Researcher: The target is RNA 2',3'-cyclic phosphodiesterase, from Pseudomonadota.
Target sequence: MTRRLFIAIPVPEDISERLLMLEAEVAGASWRLPEHFHLTLRFIGDVDGAFARDIDHELGQIVAAPFEIALAGAGSFGGKEPSALWAGVDAPPDLARLASACERAVQRAGLPAEPRKYKPHVTLAYCNGTRDYDVANFLQDTSEFRTDRFWVDHFCMYSSRATKAGSRYVEEAVYPLVGTRAVP
Starting binder: MALTKEERAREIVDKAYDLLVKRYPNNKELFDALFKPGGSTEADYYYFIDLLPFYFDDEEVSELLANKN

Backbone model:
């Protein structure tokens, strides 16, 4: 039996309320709810229980200090065939370092090196049949969006389960950020 | 007839997987884990939509999502 896993930072409730206020009438957009908001650190994919336990063990070894971020601006993926609308992230280098640590942990558990760029964002909506000029209008209307800073003091491993109502994310493990990052 | 979300997801996944295995042949096991369709294809569709921008630029994502074929 396999589960579809990913590693992410949850969005606090007050920040989620700010994200909900960005919802607009954009044809073809399927807007996310607070239970869906997250900042992905690393996709894992479908793994069995033994591999999931190895990943959990490696993630639990990560030592990093808490840091603050803000959500700022809006963007899209997919160009002329829009796929998603997202809120951007204003973060110190600590965020990218944490994503890299998660990448290395997954590699130590047995997946090969990941040939990807880290693109921090929080998905607001998925687009299907959305016109690129409707996305441009949304981005113009939301260009000055910015939240207060909030602490990132833990990250989670989630499983994604399909239900009749769409995706359901289950928090499988929580990893506190309580250490001190080594000075460069 | 237009493709169902399930059929569209499968088409997108197959195209993306083929490109990535050709581009990164030593990472096949990784892509097997990331790009394997699950039970509910609507939830799988959103999962794959989330995944694409990490491996593909906007032009490539646009081509994968285009309703050609």
């Amino acid at each position: 039996m396999t589960r579809r896993l990913f590693i992410a930072i949850p969005v606090p409730e007050d920040i989620s309320e700010r994200l909900l206020m960005l919802e607009a009438e954009v044809a073809g957009a399927s807007w996310r709810l607070p239970e869906h908001f997250h900042l992905t650190l690393r996709f894992i994919g479908d793994v069995d229980g033994a591999f999931a336990r190895d990943i959990d063990h490696e993630l639990g070894q990560i030592v990093a200090a808490p840091f603050e971020i803000a959500l700022a601006g809006a963007g899209s993926f997919g160009g002329k065939e829009p796929s998603a609308l997202w809120a951007g992230v204003d973060a110190p280098p600590d965020l990218a370092r944490l994503a890299s640590a998660c990448e290395r942990a997954v590699q130590r558990a047995g997946l090969p090196a990941e040939p990807r760029k880290y693109k921090p964002h929080v998905t607001l909506a998925y687009c299907n049949g959305t016109r690129d000029y409707d996305v441009a209008n949304f981005l113009q209307d939301t260009s000055e969006f910015r939240t207060d800073r909030f602490w990132v003091d833990h990250f989670c491993m989630y499983s994604s389960r399909a239900t009749k109502a769409g995706s359901r994310y289950v928090e499988e493990a929580v990893y506190p950020l309580v250490g001190t990052r080594a000075v460069p | 007839m237009a493709l169902t979300k399930e059929e569209r997801a499968r088409e997108i996944v197959d195209k993306a997987y083929d490109l990535l295995v050709k581009r990164y042949p030593n990472n096949k096991e990784l892509f097997d884990a990331l790009f394997k369709p699950g039970g509910s294809t609507e939830a799988d569709y959103y999962y794959f939509i989330d995944l694409l921008p990490f491996y593909f630029d906007d032009e490539e994502v646009s081509e994968l999502l285009a309703n050609k074929n």
Every structure and outcome we discuss is a model's prediction; nothing here has been measured in a lab.

Researcher: The first swap is V to H at position 61, in the binder's helix 4. V61 rests on the target's G78. Is the predicted binding going down?

Modeller: No, it is predicted to stay level, so the starting design remains the best design so far. H61 still lies against G78 and adds an H-bond to the target's S83. In the same model, though, the binder's D58 loses its H-bond to the backbone of G78. My inference is that one polar contact is traded for another.

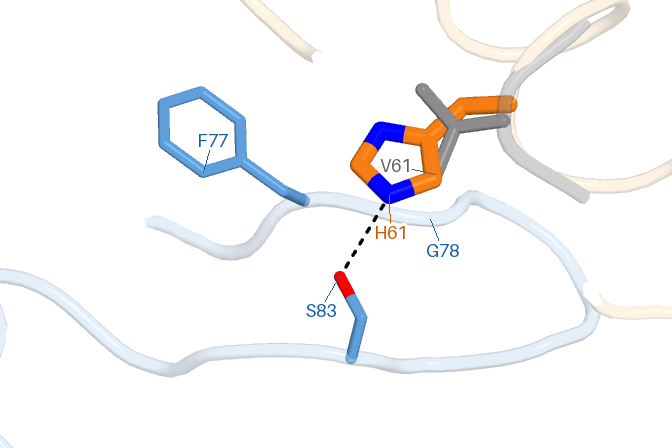
V to H at position 61, with the old side chain in gray, the new one in orange and the target's F77, G78 and S83 in blue. The close-ups each come from a single predicted structure, whose polar contacts are dashed; the discussion ignores those that don't recur across predictions.

Researcher: Next, still on the starting design, F to N at position 56, in the loop before helix 4. F56 only grazes the target's K119. Does the swap help or hurt?

Modeller: It hurts, and by a wide margin in the prediction, so F56 stays. The model can no longer place the binder with confidence, so there are no new contacts to read. The old contact was too slight to explain such a drop. F56 may matter to the binder's own fold, since N is smaller and polar, but the contacts can't show that.

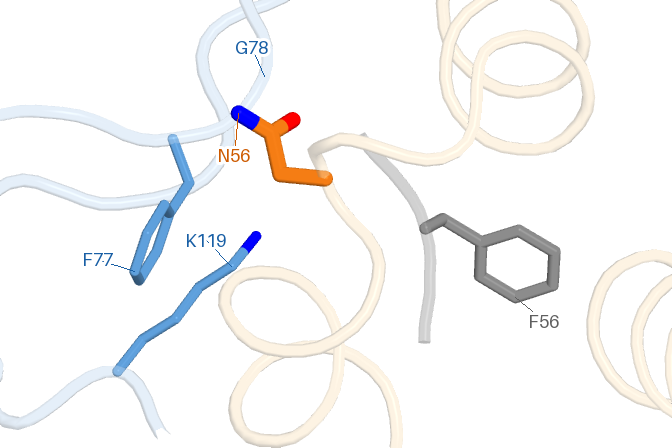
F to N at position 56, laid onto the earlier design's pose, near the target's F77, G78 and K119.

Researcher: Now L to K at position 30, in helix 2, again on the starting design. L30 sits against the target's P112 and E114. What does the swap do to the predicted affinity?

Modeller: Nothing meaningful; it is predicted to hold steady, and L30 is kept. K30 touches the same two residues. Perhaps its positive charge near the negative E114 makes up for the greasy surface lost beside P112, although no salt bridge is modelled.

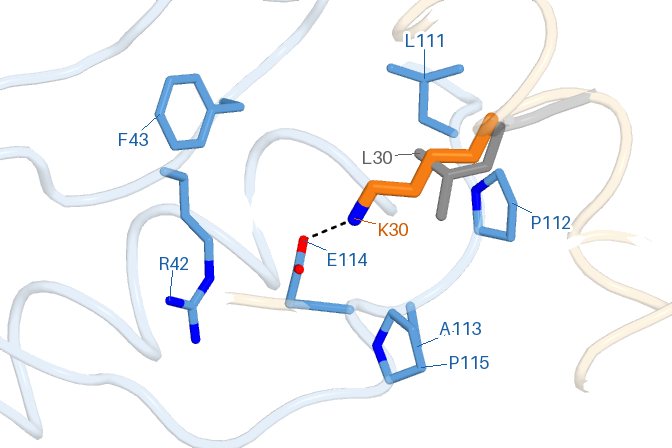
L to K at position 30, beside the target's F43, P112, E114 and P115.

Researcher: Then Y to E at position 46, at the start of helix 3. Y46 lies against the target's Y126. Is this likely to strengthen binding?

Modeller: Yes, likely: the prediction improves, and this becomes the best design so far. E46 keeps touching Y126, forms a salt bridge with the target's R32, and H-bonds to S167 through both its side chain and its backbone. A negative side chain facing a positive one is a plausible reason for the gain.

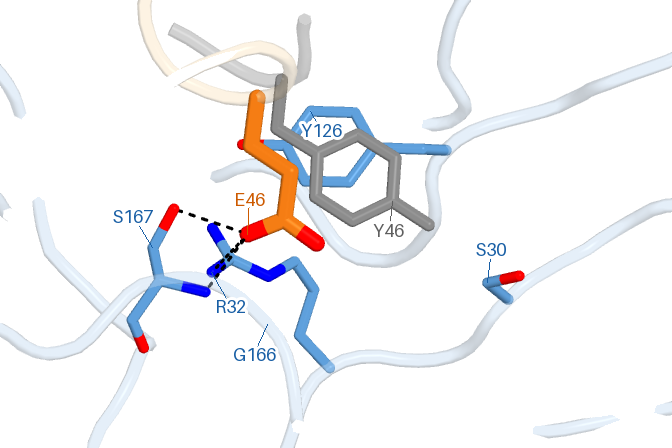
Y to E at position 46, with the target's R32, Y126, G166 and S167.

Researcher: With E46 in place, I want to retry L to K at position 30. L30 still rests on P112 and E114. Is it a gain-of-affinity substitution this time?

Modeller: No, it is predicted to reduce affinity, and heavily, so L30 stays. The model loses its confidence in where the binder sits, and gives no reliable contacts for K30. The same swap was neutral on the starting design, so its effect depends on the surrounding sequence. Nothing in the contacts says why.

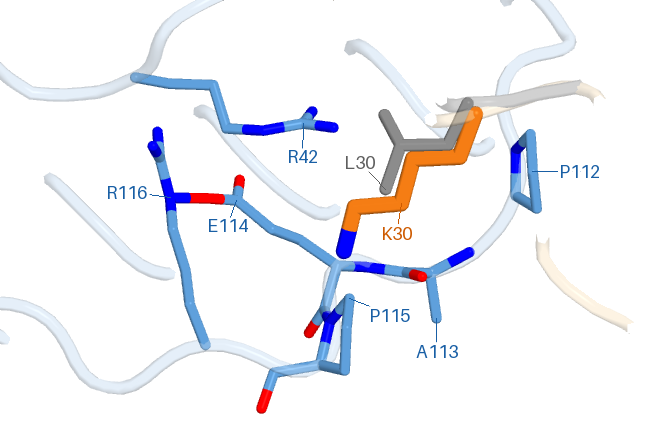
L to K at position 30 in the E46 design, laid onto the earlier pose, near the target's P112, E114 and R116.

Researcher: Next is D to G at position 58, in helix 4. D58 H-bonds to the backbone of the target's G78 and lies against that glycine. Does the predicted binding go down?

Modeller: Yes, it goes down, far down, and D58 is kept. G58 has no steady contact with the target. Elsewhere, the binder's R8 gains a salt bridge with the target's E81, but its R23 ends up near the target's R116, where like charges should repel. The simplest inference is that glycine has no side chain to replace the lost H-bond.

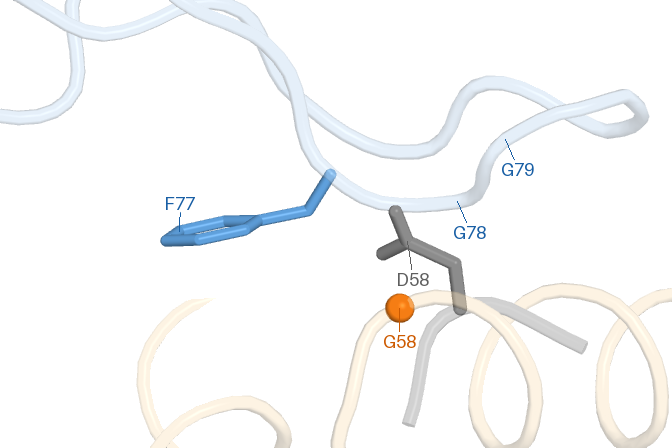
D to G at position 58, by the target's F77, G78 and G79.

Researcher: Now three swaps in one round: N to L at position 27, D to K at position 44 and Y to L at position 47. N27, in a loop, H-bonds to the backbone of the target's A113. D44, also in a loop, has a salt bridge with R4 and an H-bond to S160. Y47, in helix 3, lies against R4 and F43 and H-bonds to the backbone of G45. Do they help or hurt together?

Modeller: They hurt; the prediction is far worse, and none is carried forward. No dependable pose comes out, so there are no new contacts to trust. K44 would put a positive charge where D44 met the positive R4, which is a likely problem, but the round can't separate the three swaps.

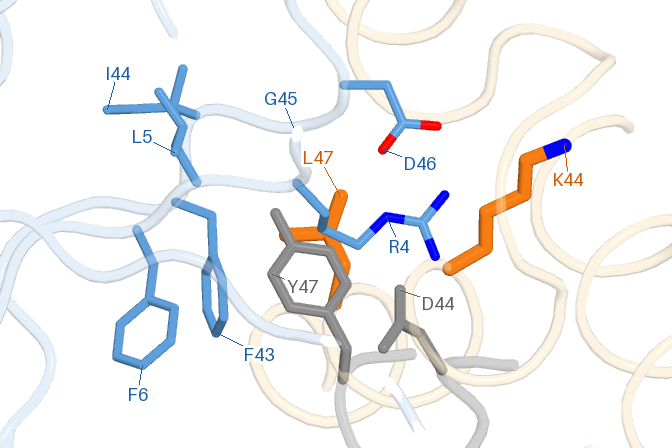
D to K at position 44 and Y to L at position 47, laid onto the earlier pose, near the target's R4, F43 and G45.

Researcher: Another set of three: E to M at position 29, in helix 2, with Y to E at position 47 and F to Y at position 48, both in helix 3. E29 touches P112, Y47 has the contacts just described, and F48 rests on R4. What do they do to the predicted affinity?

Modeller: Nothing meaningful; it holds steady, and the best design so far is unchanged. M29 reaches the target's F51, L111 and P112. E47 forms a salt bridge with R4 and an H-bond to S160, while Y48 has only a glancing touch on R4. Meanwhile, E46 loses its salt bridge with R32. Gains and losses may cancel, but the swaps weren't tested singly.

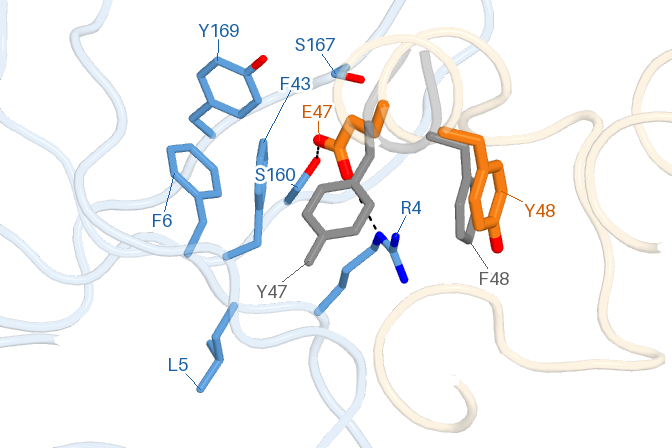
Y to E at position 47 and F to Y at position 48, with the target's R4, F43 and S160.

Researcher: What about K to F at position 5, in helix 1? K5 has no steady contact with the target. Is the swap likely to strengthen binding?

Modeller: No, it's probably neutral by this prediction, and K5 stays. F5 now lies against the target's N128, while F48 loses its touch on R4. A greasy ring gains little from a polar neighbour, which may be why the new contact adds nothing visible.

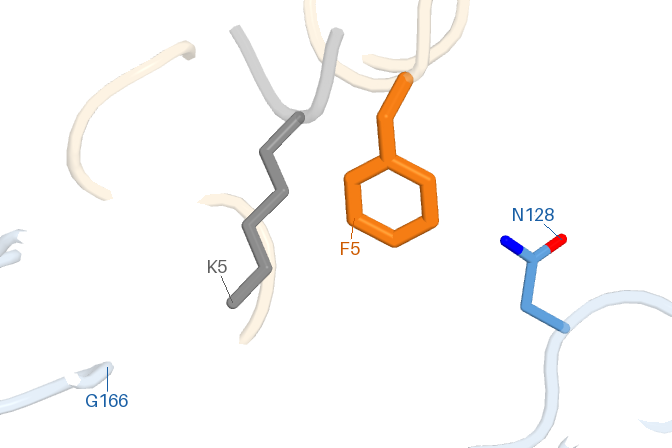
K to F at position 5, near the target's N128 and G166.

Researcher: Next, F to W at position 54, in helix 3. F54 sits among the target's F43, R116 and H121. Is it a gain-of-affinity substitution?

Modeller: Yes, predicted affinity improves, and W54 joins E46 in the best design so far. W54 keeps F43 and reaches T40 and Y118, while giving up R116 and H121. The larger aromatic surface probably suits this partly aromatic patch better.

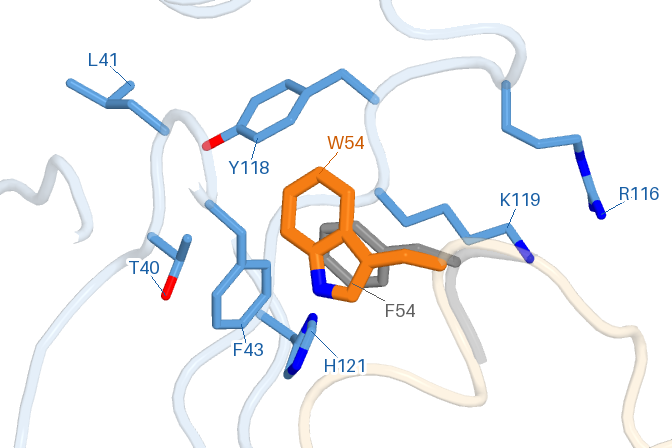
F to W at position 54, among the target's T40, F43, Y118 and H121.

Researcher: One residue along is Y to K at position 55. Y55 H-bonds to the target's E114, lies against E114 and P115, and H-bonds to R116 through its backbone. Does the predicted binding go down?

Modeller: Yes, it goes down, though not as drastically as in the worst rounds, and Y55 is kept. K55 forms a salt bridge with E114 but no longer touches P115, and the backbone H-bond to R116 is gone. The new charge pair apparently doesn't repay the loss of the aromatic ring and its contacts.

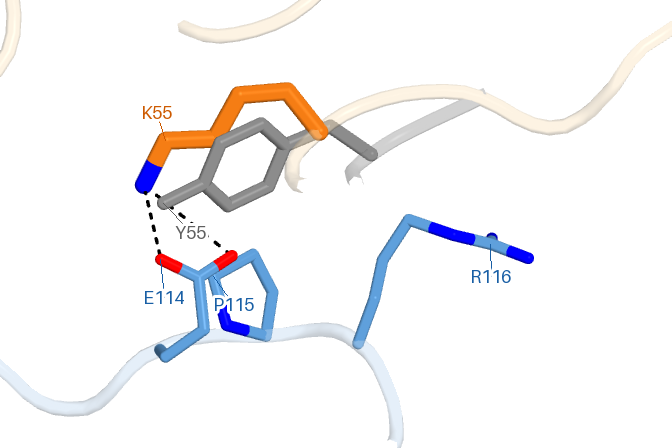
Y to K at position 55, with the target's E114, P115 and R116.

Researcher: Back to position 46, now E to P. E46 has its salt bridge with R32, its H-bonds to S167 and its contact with Y126. Does removing that charge help or hurt?

Modeller: Neither, by the prediction, and E46 stays. P46 keeps only the contact with Y126. That is a caution about the earlier gain: if losing the salt bridge and H-bonds costs nothing visible, they may not be the whole reason E beat Y here. The contacts don't settle it.

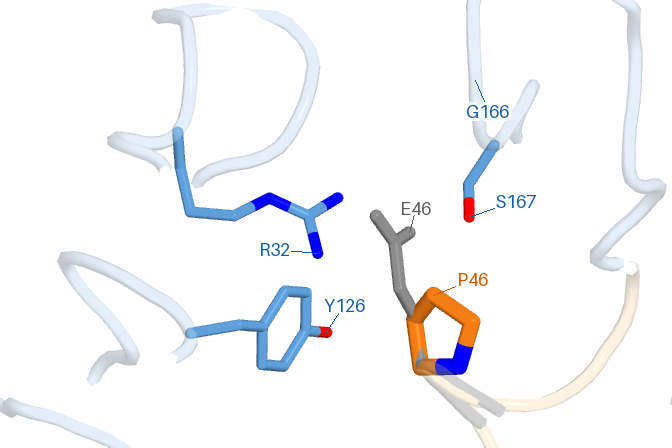
E to P at position 46, with the target's R32, Y126, G166 and S167.

Researcher: Three more together: N to H at position 27, in its loop, and L to A at position 52 and P to M at position 53, both in helix 3. N27 H-bonds to the backbone of A113, L52 has no steady contact, and P53 lies against F77. What do they do to the predicted affinity?

Modeller: They raise it, and all three enter the best design so far. H27 keeps the H-bond to A113's backbone and adds contacts with P112 and P115. A52 now touches F77, and M53 spans F77, A84 and H121. More nonpolar contact is a reasonable explanation, but the credit belongs to the set, not to any one swap.

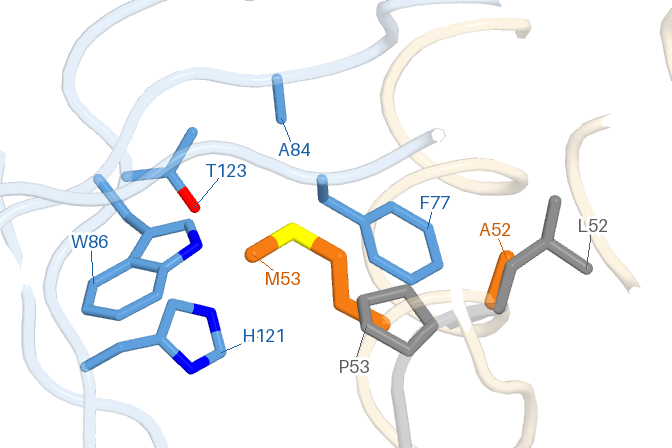
L to A at position 52 and P to M at position 53, near the target's F77, A84 and H121.

Researcher: On that design, L to M at position 30 and L to W at position 34, both in helix 2, plus I to Y at position 49, in helix 3. L30 touches P112, L34 touches F43, and I49 lies against S83 and Y126. Are they likely to strengthen binding?

Modeller: No, they probably weaken it, and the predicted drop is large, so all three are dropped. The binder shifts on the target. M30 gains F51 and L111, W34 leaves F43 for I44 and G45, and Y49 keeps its old neighbours. The H-bond between the backbones of the binder's A33 and the target's D46 is lost. Added bulk may force the shift, but the round can't say which swap is to blame.

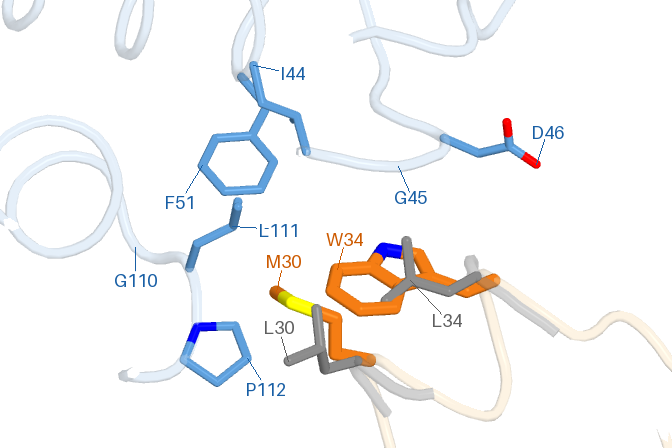
L to M at position 30 and L to W at position 34, with the old binder laid onto the new pose, near the target's I44, G45, F51 and P112.

Researcher: Another three: E to Q at position 29 and F to S at position 31, both in helix 2, and E to L at position 46. E29 touches P112, F31 just brushes P115, and E46 lies against Y126 and G166 and H-bonds to S167. Is this a gain-of-affinity combination?

Modeller: No, it is predicted to reduce affinity severely, and none is kept. The model finds no reliable placement, so the new side chains can't be read. L46 couldn't make E46's side-chain H-bond, but P46 couldn't either and held level, so that loss alone is a weak explanation.

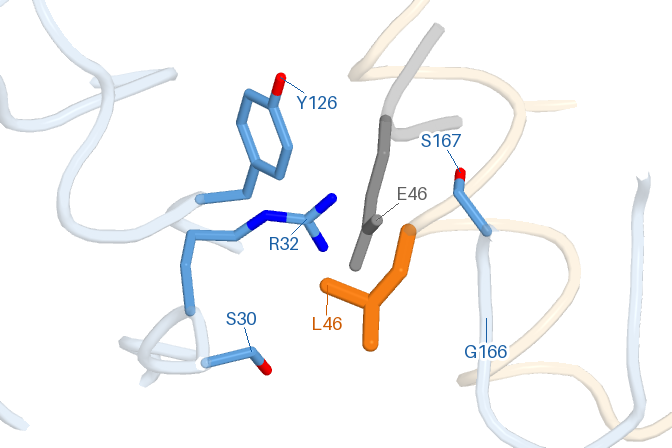
E to L at position 46, with the target's R32, Y126, G166 and S167.

Researcher: And Y to L at position 47 and M to I at position 53, in helix 3, with L to F at position 65, in helix 4? Y47 rests on R4, M53 on F77, A84 and H121, and L65 on E81. Does the predicted binding go down?

Modeller: Yes, it goes down by a large margin, and the best design so far stands. Yet L47 keeps R4 and adds F43, I53 trades A84 for W86, and F65 adds S83. Small contacts made by D44, E46 and W54 disappear, but that hardly accounts for the size of the drop. The contacts leave this one unexplained.

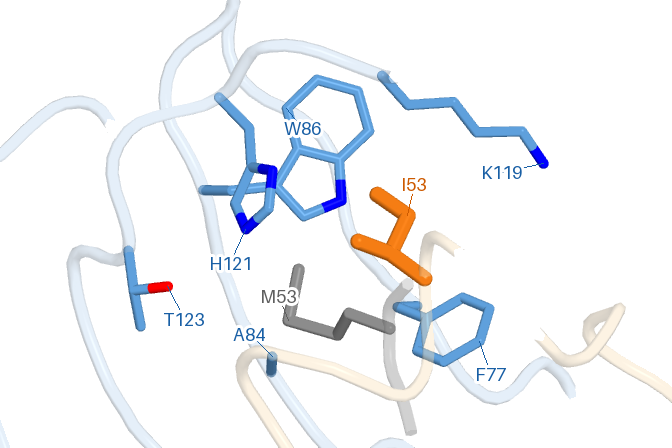
M to I at position 53, near the target's F77, A84, W86 and H121.

Researcher: So which design is the overall best?

Modeller: The one carrying H27, E46, A52, M53 and W54, predicted to be far better than the starting design.
Final binder: MALTKEERAREIVDKAYDLLVKRYPNHKELFDALFKPGGSTEADYEYFIDLAMWYFDDEEVSELLANKN

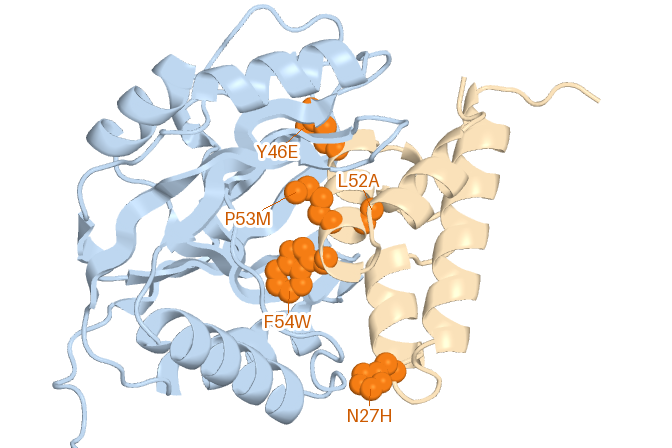
The whole final complex, with the target in pale blue, the binder in pale orange and the side chains that differ from the start as orange spheres.

Researcher: What does this target want from a binder?

Modeller: The predictions favor a helix 3 that carries much of the interface. Position 54 wants a broad aromatic, W over F, against the target's F43 and its neighbours. Position 55 wants to stay Y, beside E114 and P115; K does worse even with a salt bridge. At position 46, E beats Y near R32 and S167, but P matches E, so the charge isn't proven essential.

Researcher: And outside that stretch?

Modeller: Keep D at position 58, where it H-bonds to the backbone of G78; G is costly. Keep F at position 56, though its contacts don't show why. L is the safer choice at position 30, because K is neutral in one background and very costly in another. H27, A52 and M53 are favored as a set near P112, P115 and F77. Positions 5 and 61 tolerate the single swaps tried, with no gain.

Researcher: What should a designer avoid?

Modeller: Be wary of a positive charge at position 44, facing R4, and of extra bulk at positions 34 and 49. Both appeared only in failed sets of three, so the suspicion is shared with their partners. The same doubt covers L at position 47. And don't judge a swap by its new contacts alone: several rounds gained contacts and were still predicted to bind no better, or much worse.